# Mutational analysis of a minibinder against a bacterial histidine phosphatase family protein

Target, a bacterial histidine phosphatase family protein: MARVYLVRHGEPALTGVMLGQADVPLSAAGRAQSAALQLPDAPVYSSPLRRALETARIGGASSQPAIEAGFTEITYGEWDGLPWATIEARWPAIARAKLADWFGVTPPGGERWDCFRERVLAALERVSKPAVIVAHQAVNAVIAGGDSLSFIQSYCEVIEIEL

Starting binder: MSEEFLKLAGYRVLVEFIDDSKDITVDEIMKMSLEDLAKLFLKAVDKLQKKMGKKGKEVMIKFKNGEITDEEFLEKMFQLFLDIMN

Structure prediction before any mutation:
């Protein structure tokens, strides 16, 4: 059986928004969380987004993490990086629908959940095991065999799973 | 956020993070006042604290102490939900 260690990036510099693929760095708190990490002794794979890569580098220092593009966070398309007040003002009908059916509604230009899941699982097949995967809430939920709400991970929490 | 969106945001947080609320419907939430909706969150404080951490606890303490309004409380709870999703 193959082991993976799922690591969620530290706190991003921008919070309280639909972040998606908006490429923000870590906050000061996120850097401190990452500095306190003790990553397991296994090859490190990281999402290319700054918050994940910074987490891996600060927390893992002993070797350069390998970039795996398939572990990039889900995009919410035109909603990436926007606060909800802006979203509801610009797309009131879609915003209402999303709140009523979070997974069934794809924002304008966003990724469908099934397409996102497919690319994450394909990326998982490409990485050597055992592995440390530094990525995002939704990515790590897919790897763990759930969805982003059934698998909840704190910033810089390390969760070991057996595939 | 409008009152309608605050209620829908509250619905999203309740359904996802409070097991006892799985049977509550959007129609039921929309009939509630913001005050009554905020009270449902207070009844589930222990469950919400587990999901939302220290920041969630701070927001609930401020609300219990009257430091923020029902509207402010619901908006902050939804912002914390978004942070969990990121």
């Amino acid at each position: 059986m193959a082991r993976v260690y799922l690591v969620r990036h530290g706190e991003p510099a921008l919070t309280g928004v639909m972040l998606g693929q908006a490429d923000v760095p870590l906050s000061a708190a996120g850097r401190a969380q990452s500095a306190a990490l003790q990553l397991p002794d296994a090859p490190v794979y990281s999402s290319p987004l700054r918050r994940a890569l910074e987490t891996a580098r600060i927390g893992g220092a002993s070797s350069q993490p390998a970039i795996e593009a398939g572990f990039t966070e889900i995009t919410y398309g035109e909603w990436d990086g926007l606060p909800w007040a802006t979203i509801e003002a610009r797309w009131p009908a879609i915003a209402r629908a999303k709140l009523a059916d979070w997974f069934g509604v794809t924002p304008p230009g966003g990724e469908r959940w099934d397409c996102f899941r497919e690319r994450v699982l394909a990326a998982l097949e490409r990485v050597s095991k055992p592995a440390v995967i530094v990525a995002h809430q939704a990515v790590n939920a897919v790897i763990a065999g759930g969805d982003s709400l059934s698998f909840i991970q704190s910033y810089c929490e390390v969760i070991e799973i057996e595939l | 956020m409008s009152e309608e969106f605050l209620k829908l945001a509250g619905y999203r947080v309740l359904v996802e993070f409070i097991d006892d609320s799985k049977d509550i419907t959007v129609d039921e939430i929309m009939k509630m006042s913001l005050e009554d909706l905020a009270k449902l969150f207070l009844k589930a404080v222990d469950k919400l604290q587990k999901k939302m951490g220290k920041k969630g606890k701070e927001v609930m303490i401020k609300f219990k102490n009257g430091e923020i309004t029902d509207e402010e409380f619901l908006e902050k709870m939804f912002q914390l939900f978004l942070d969990i999703m990121n």

All structures were computed, and the binding outcomes are predictions drawn from those models, not measurements.

1. The starting binder served as the first working design and received L8E, Q79L and L82R. L8, in helix 1, had rested against target R96 and L99. In helix 5, Q79 had touched target G16, and L82 both G16 and V17. Predicted affinity fell sharply, and the variant could not be placed reliably on the target. Putting charges at two hydrophobic contact sites was a plausible cause.

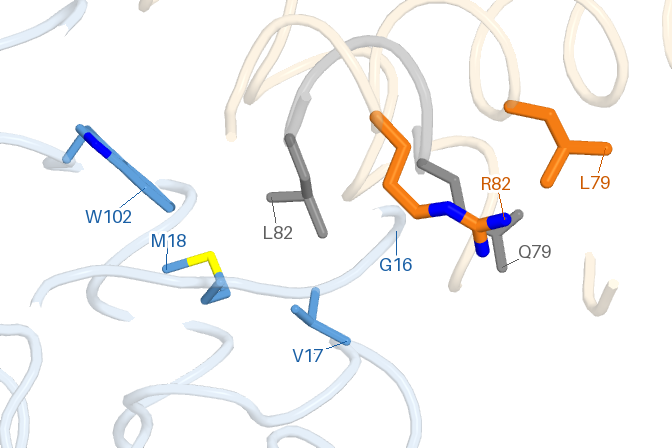
L82R and Q79L near target G16, V17 and M18, with old side chains in gray, new ones in orange and target residues in blue. These views use one predicted model apiece and draw its polar contacts as dashes; the text goes by what most predictions agree on, which may be fewer bonds.

2. The next variant combined F5L, D83H and I84E. F5, in helix 1, had lain across target E88, P92, A95, R96 and L99. In helix 5, D83 had hydrogen-bonded to target R8 and G16, while I84 bonded to R8 and touched I152. The variant was expected to be a much weaker binder. L5 reached only target E88 and R96, H83 lost the hydrogen bonds, and E84 left target I152. Leucine probably covered too little of the surface occupied by the ring.

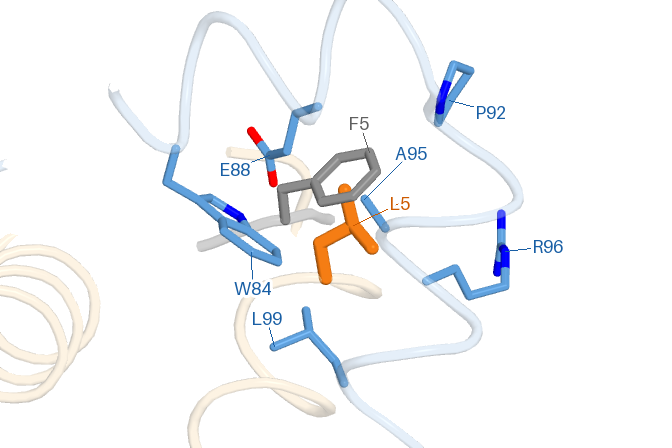
F5L beside target E88, P92, A95, R96 and L99.

3. E4R and E16P in helix 1 were paired with L82R. E4 had formed a salt bridge with target R96, E16 had touched target L149, and L82 had met target G16 and V17. A large drop in affinity was predicted, with no dependable binding mode. Charge repulsion at position 4, a helix-distorting proline and the loss of leucine could each have contributed.

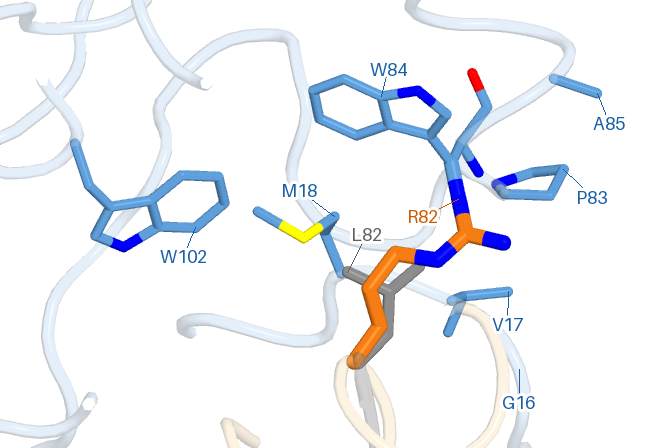
L82R near target G16, V17, M18 and W84.

4. S2M, E4R and F78Y altered the N-terminal loop, helix 1 and helix 5. The S2 backbone had bonded to target E88, E4 had paired with target R96, and F78 had nestled against target W84 and L99. Predicted affinity again fell steeply, and the complex was too uncertain to interpret. The charge reversal, or a hydroxyl added to a nonpolar contact, may have been responsible.

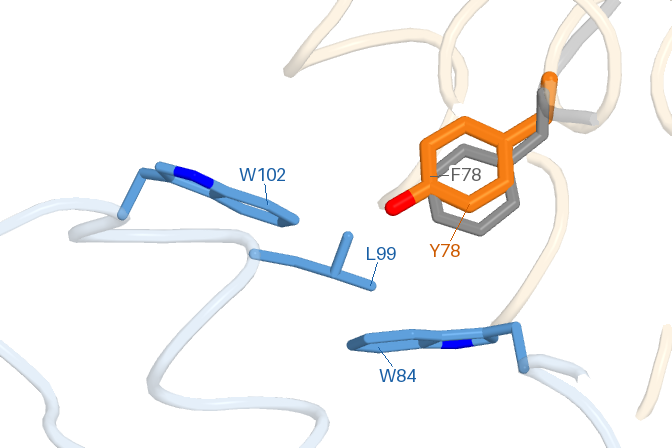
F78Y beside target W84, L99 and W102.

5. This variant carried F5K, R12I and L82V. F5 had covered the target patch from E88 to L99, and L82 had touched target G16 and V17. R12, in helix 1, had hydrogen-bonded to the backbone of target L99 and A100 and leaned on W102. The model indicated a far weaker binder. K5 gained a salt bridge to target E88 but abandoned the remaining patch, I12 retained only target W102, and V82 met target V17 and M18. The new ion pair apparently could not offset the lost packing and hydrogen bonds.

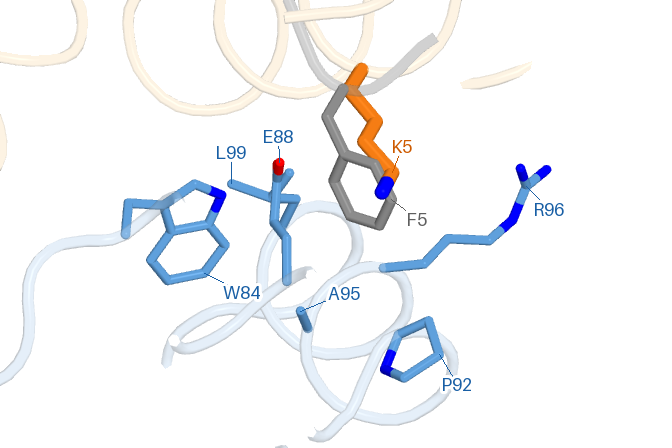
F5K with target E88, P92, A95, R96 and L99.

6. L8M, Y11W and F17W all lay in helix 1. L8 had contacted target R96 and L99, Y11 target A100, and F17 target I152. Predicted affinity rose, and this variant became the working design. M8 met target L99 and A100, and W11 stayed on A100. W17 kept target I152 and added a hydrogen bond to the L149 backbone. An indole can donate such a bond whereas phenylalanine's ring cannot, which may have helped, although no mutation was tested alone.

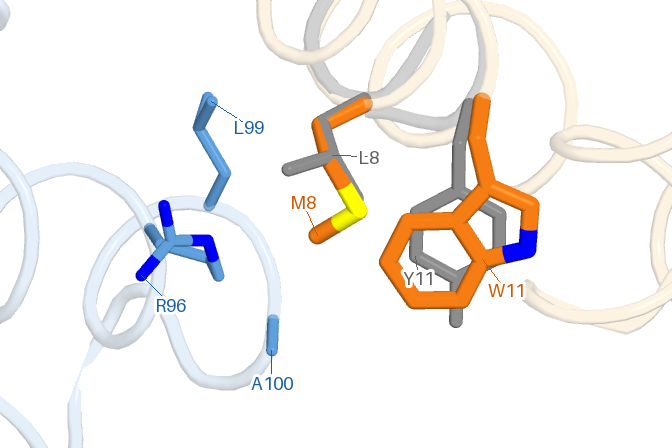
L8M and Y11W beside target R96, L99 and A100.

7. S2R, R12I and D83H were introduced next. S2 had hydrogen-bonded to target E88, R12 to the target L99 and A100 backbone, and D83 to target R8 and G16. Binding was predicted to weaken greatly. R2 formed a salt bridge with target E88, I12 merely touched target L99, and H83 exchanged the aspartate's bonds for a backbone bond to target Y155. Isoleucine has no side-chain donor, so losing the arginine's bonds was one likely cost.

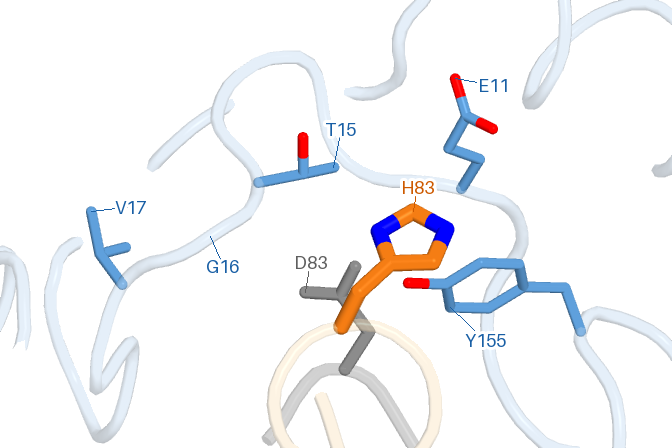
D83H near target T15, G16 and Y155.

8. The following variant contained E16Y, Q79S and N86Q. E16 had touched target L149 close to the like-charged D147, and Q79 had met target G16. The C-terminal N86 had bonded to target R8 through its own backbone, and to the backbone of target V17 and L19. Predicted affinity fell. Y16 stayed on target L149, S79 only grazed target G16, and Q86 kept the existing bonds while adding one to target H9. These contacts did not clearly explain the decline.

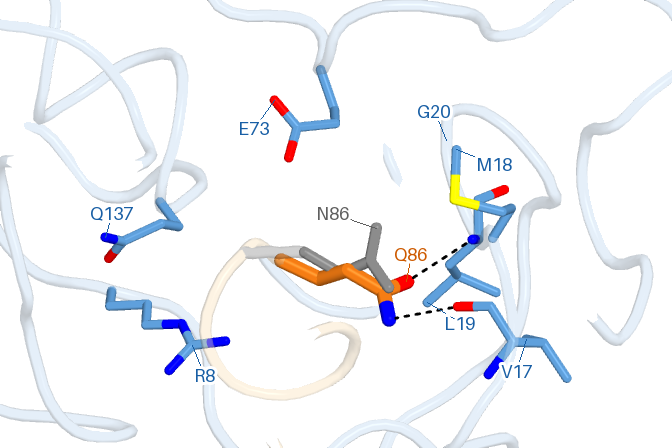
N86Q among target R8, V17, M18 and L19.

9. M8L, a reversion, was combined with E16S and I84V. M8 had contacted target L99 and A100, E16 had sat on target L149 near D147, and the I84 backbone had bonded to target R8. The variant was expected to be a stronger binder and became the working design, retaining W11 and W17. L8 returned to target R96 and L99, S16 kept L149, and V84 only brushed target R8, Q137 and I152. Relief of repulsion from target D147 may have helped, but removing that charge had not been sufficient in variant 8.

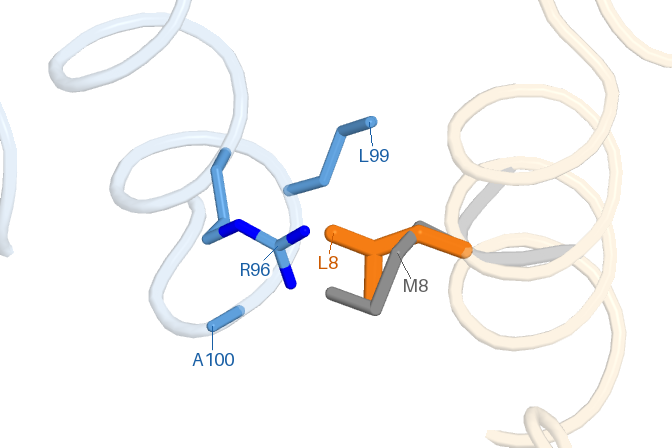
M8L beside target R96, L99 and A100.

10. F5R, R12I and V84I were then tested. F5 had spanned the target patch around P92 and A95, R12 had bonded to the target L99 and A100 backbone, and V84 had made only light contact. Predicted affinity dropped substantially. R5 held only target E88, through a salt bridge, and I12 touched target L99, W102 and L149 without hydrogen bonds. I84 regained its backbone bond to target R8. As in variant 5, the losses in helix 1 probably dominated.

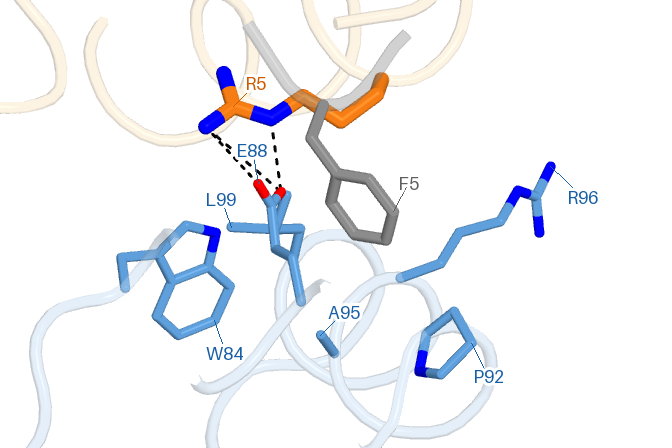
F5R facing target E88, P92, A95, R96 and L99.

11. F5V and F78V accompanied D83Y. F5 had covered target residues from E88 to L99, F78 had met target W84 and L99, and D83 had bonded to target R8 and G16. A much weaker binder was predicted. V5 reached only target E88 and R96, and V78 made no stable contact. Y83 bonded to the backbone of target G16 and W84 but lost R8. The valines were probably too short to replace the rings.

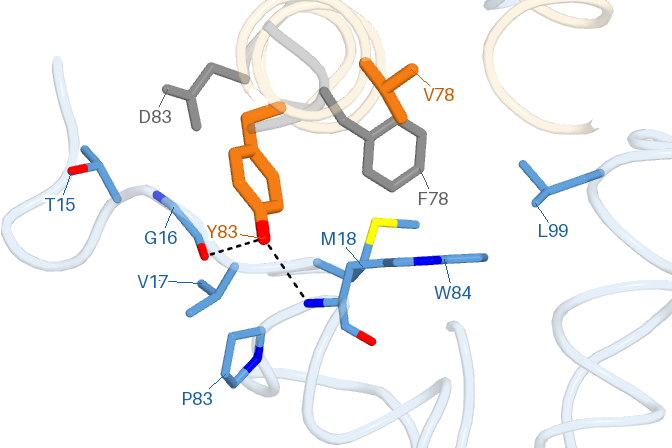
D83Y and F78V near target G16, V17, W84 and L99.

12. Q79D, F81L and L82M were confined to helix 5. Q79 had touched target G16, F81 target L149, and L82 target V17 and M18. Predicted affinity fell by a wide margin. D79 made only glancing contacts, L81 had no persistent partner, and M82 moved to target W84. Keeping positions 81 and 82 hydrophobic was not enough here, suggesting that shape also mattered.

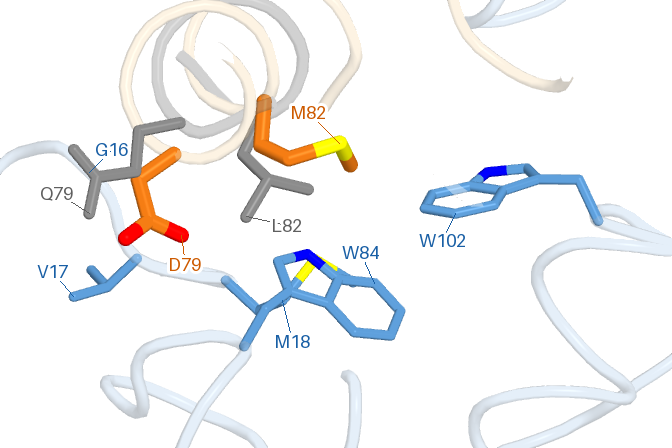
L82M and Q79D near target G16, V17, M18 and W84.

13. This variant combined E4K, K51R and L82Y. E4 had paired with target R96, K51 in helix 3 had touched target I152, and L82 had met target V17 and M18. It was expected to be a weaker binder. K4 lost steady contact, while R51 kept target I152. Y82 added contact with target W84 and a hydrogen bond to the G16 backbone. These gains may have been outweighed by losing the E4 salt bridge and another between binder K55 and target E11.

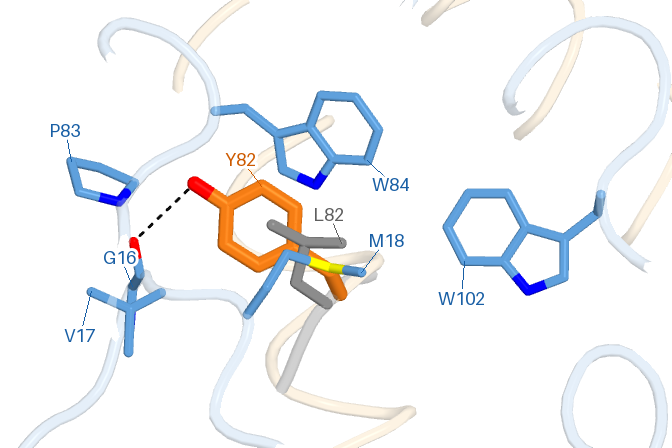
L82Y beside target G16, V17, M18 and W84.

14. L8F, S16T and F81M followed. L8 had rested on target R96 and L99, while S16 and F81 had both touched target L149. The predicted loss of affinity was large. F8 added target A100 and T16 kept L149, but M81 scarcely reached it. Binder A9 also lost target L99, and binder R12 lost target W102. These modest changes did not readily account for so large a decline.

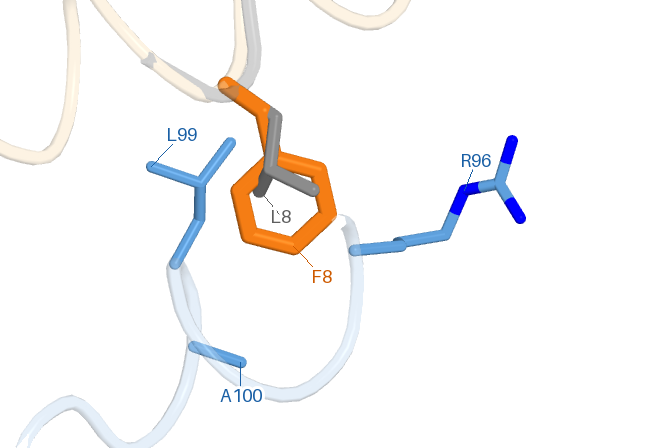
L8F against target R96, L99 and A100.

15. S2T, D83E and N86F changed both ends of the chain. S2 had hydrogen-bonded to target E88, D83 to target R8 and G16, and N86 to target R8, V17 and L19. Predicted affinity declined. T2 and E83 made only faint contacts, and F86 lay against target M18, Y76 and W102 without the asparagine's bonds. Nonpolar packing seemed an inadequate substitute for the polar network.

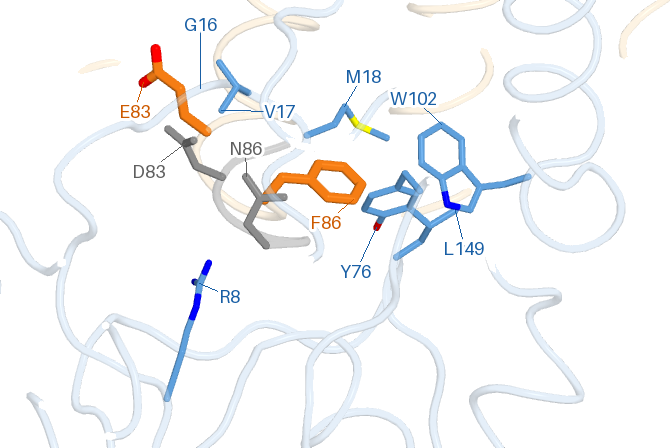
N86F and D83E near target R8, G16, M18, Y76 and W102.

16. A9Y in helix 1 was combined with F78I and F81D. A9 had touched target L99, F78 target W84 and L99, and F81 target L149. Weaker binding was expected. Y9 reached target W84 and L99, I78 kept only W84, and D81 had no lasting contact. The tyrosine may have partly compensated for the removed rings.

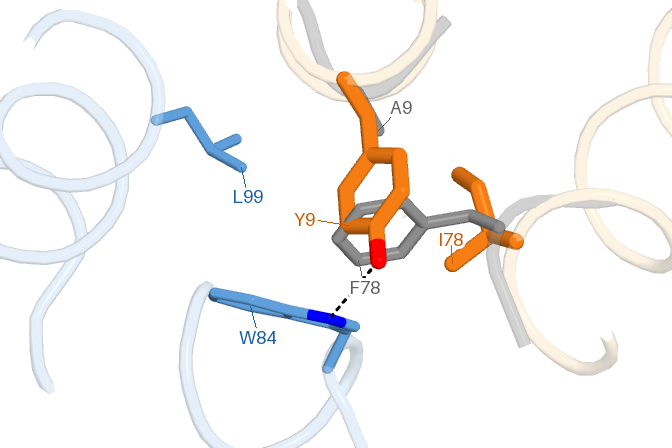
A9Y and F78I beside target W84 and L99.

17. L82K, D83E and N86H clustered at the C-terminus. L82 had met target V17 and M18, while D83 and N86 had bonded to target R8 and the loop from G16 to L19. Predicted affinity fell markedly, and no trustworthy complex emerged. Adding a charge at a nonpolar contact while enlarging both polar residues probably disrupted the fit.

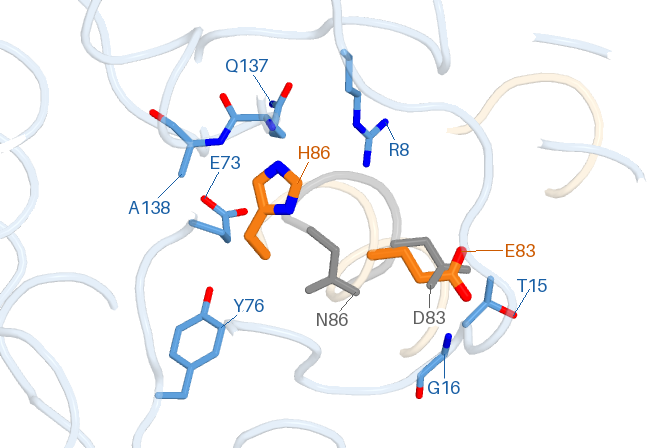
N86H and D83E, overlaid on the earlier design's pose, near target R8, T15, G16 and E73.

18. F5A, R12L and S16P all affected helix 1. F5 had covered the target patch around P92 and A95, R12 had bonded to the target L99 and A100 backbone, and S16 had touched target L149. The variant was expected to be a far weaker binder. A5 barely reached the target, L12 met target W102 and L149 without hydrogen bonds, and P16 touched target L149 and S150. Losing both the ring and the arginine was the likely cause, perhaps compounded by proline strain.

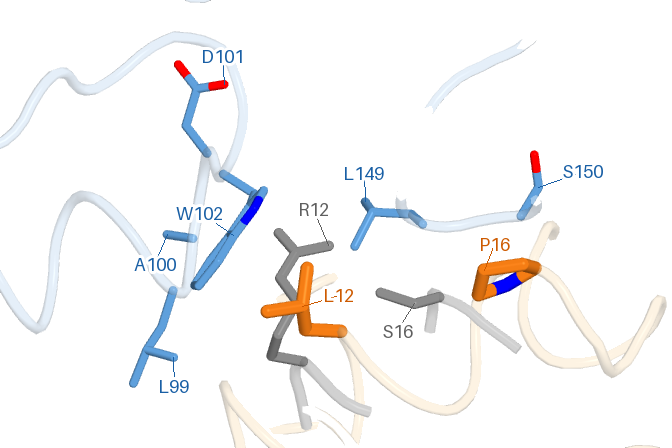
R12L and S16P near target L99, A100, W102, L149 and S150.

Variant 9 was the best design overall, carrying Y11W, E16S, F17W and I84V relative to the start. Its modelled interface was confident and its predicted affinity far higher than that of the starting binder.

Final binder: MSEEFLKLAGWRVLVSWIDDSKDITVDEIMKMSLEDLAKLFLKAVDKLQKKMGKKGKEVMIKFKNGEITDEEFLEKMFQLFLDVMN

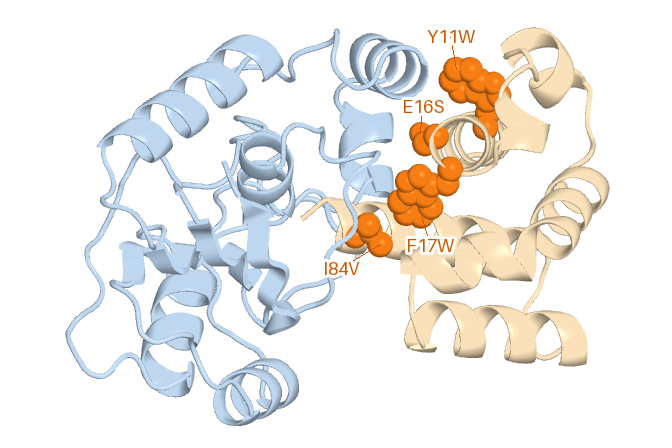
The final complex, with the target in pale blue, the binder in pale orange and side chains that differ from the start as orange spheres.

Because mutations were always tested in groups, individual preferences remain inferences. In binder helix 1, the predictions favored an acidic residue at position 4 opposite target R96, a broad aromatic ring at position 5 over the patch from target E88 to L99, and leucine or methionine at position 8. They also favored arginine at position 12 to bond with the target L99 and A100 backbone, tryptophans at positions 11 and 17 against target A100 and I152, and a small neutral serine at position 16 near target D147.

At the binder's C-terminal end, the predictions favored F78, F81 and L82 against target W84, L99, L149, V17 and M18, with the short polar D83 and N86 engaging target R8 and the G16 to L19 loop. They disfavored smaller replacements for F5, F78 and F81, aliphatic replacements for R12, positive charge at position 4, proline at position 16, charges at hydrophobic contacts, and larger residues at positions 83 and 86.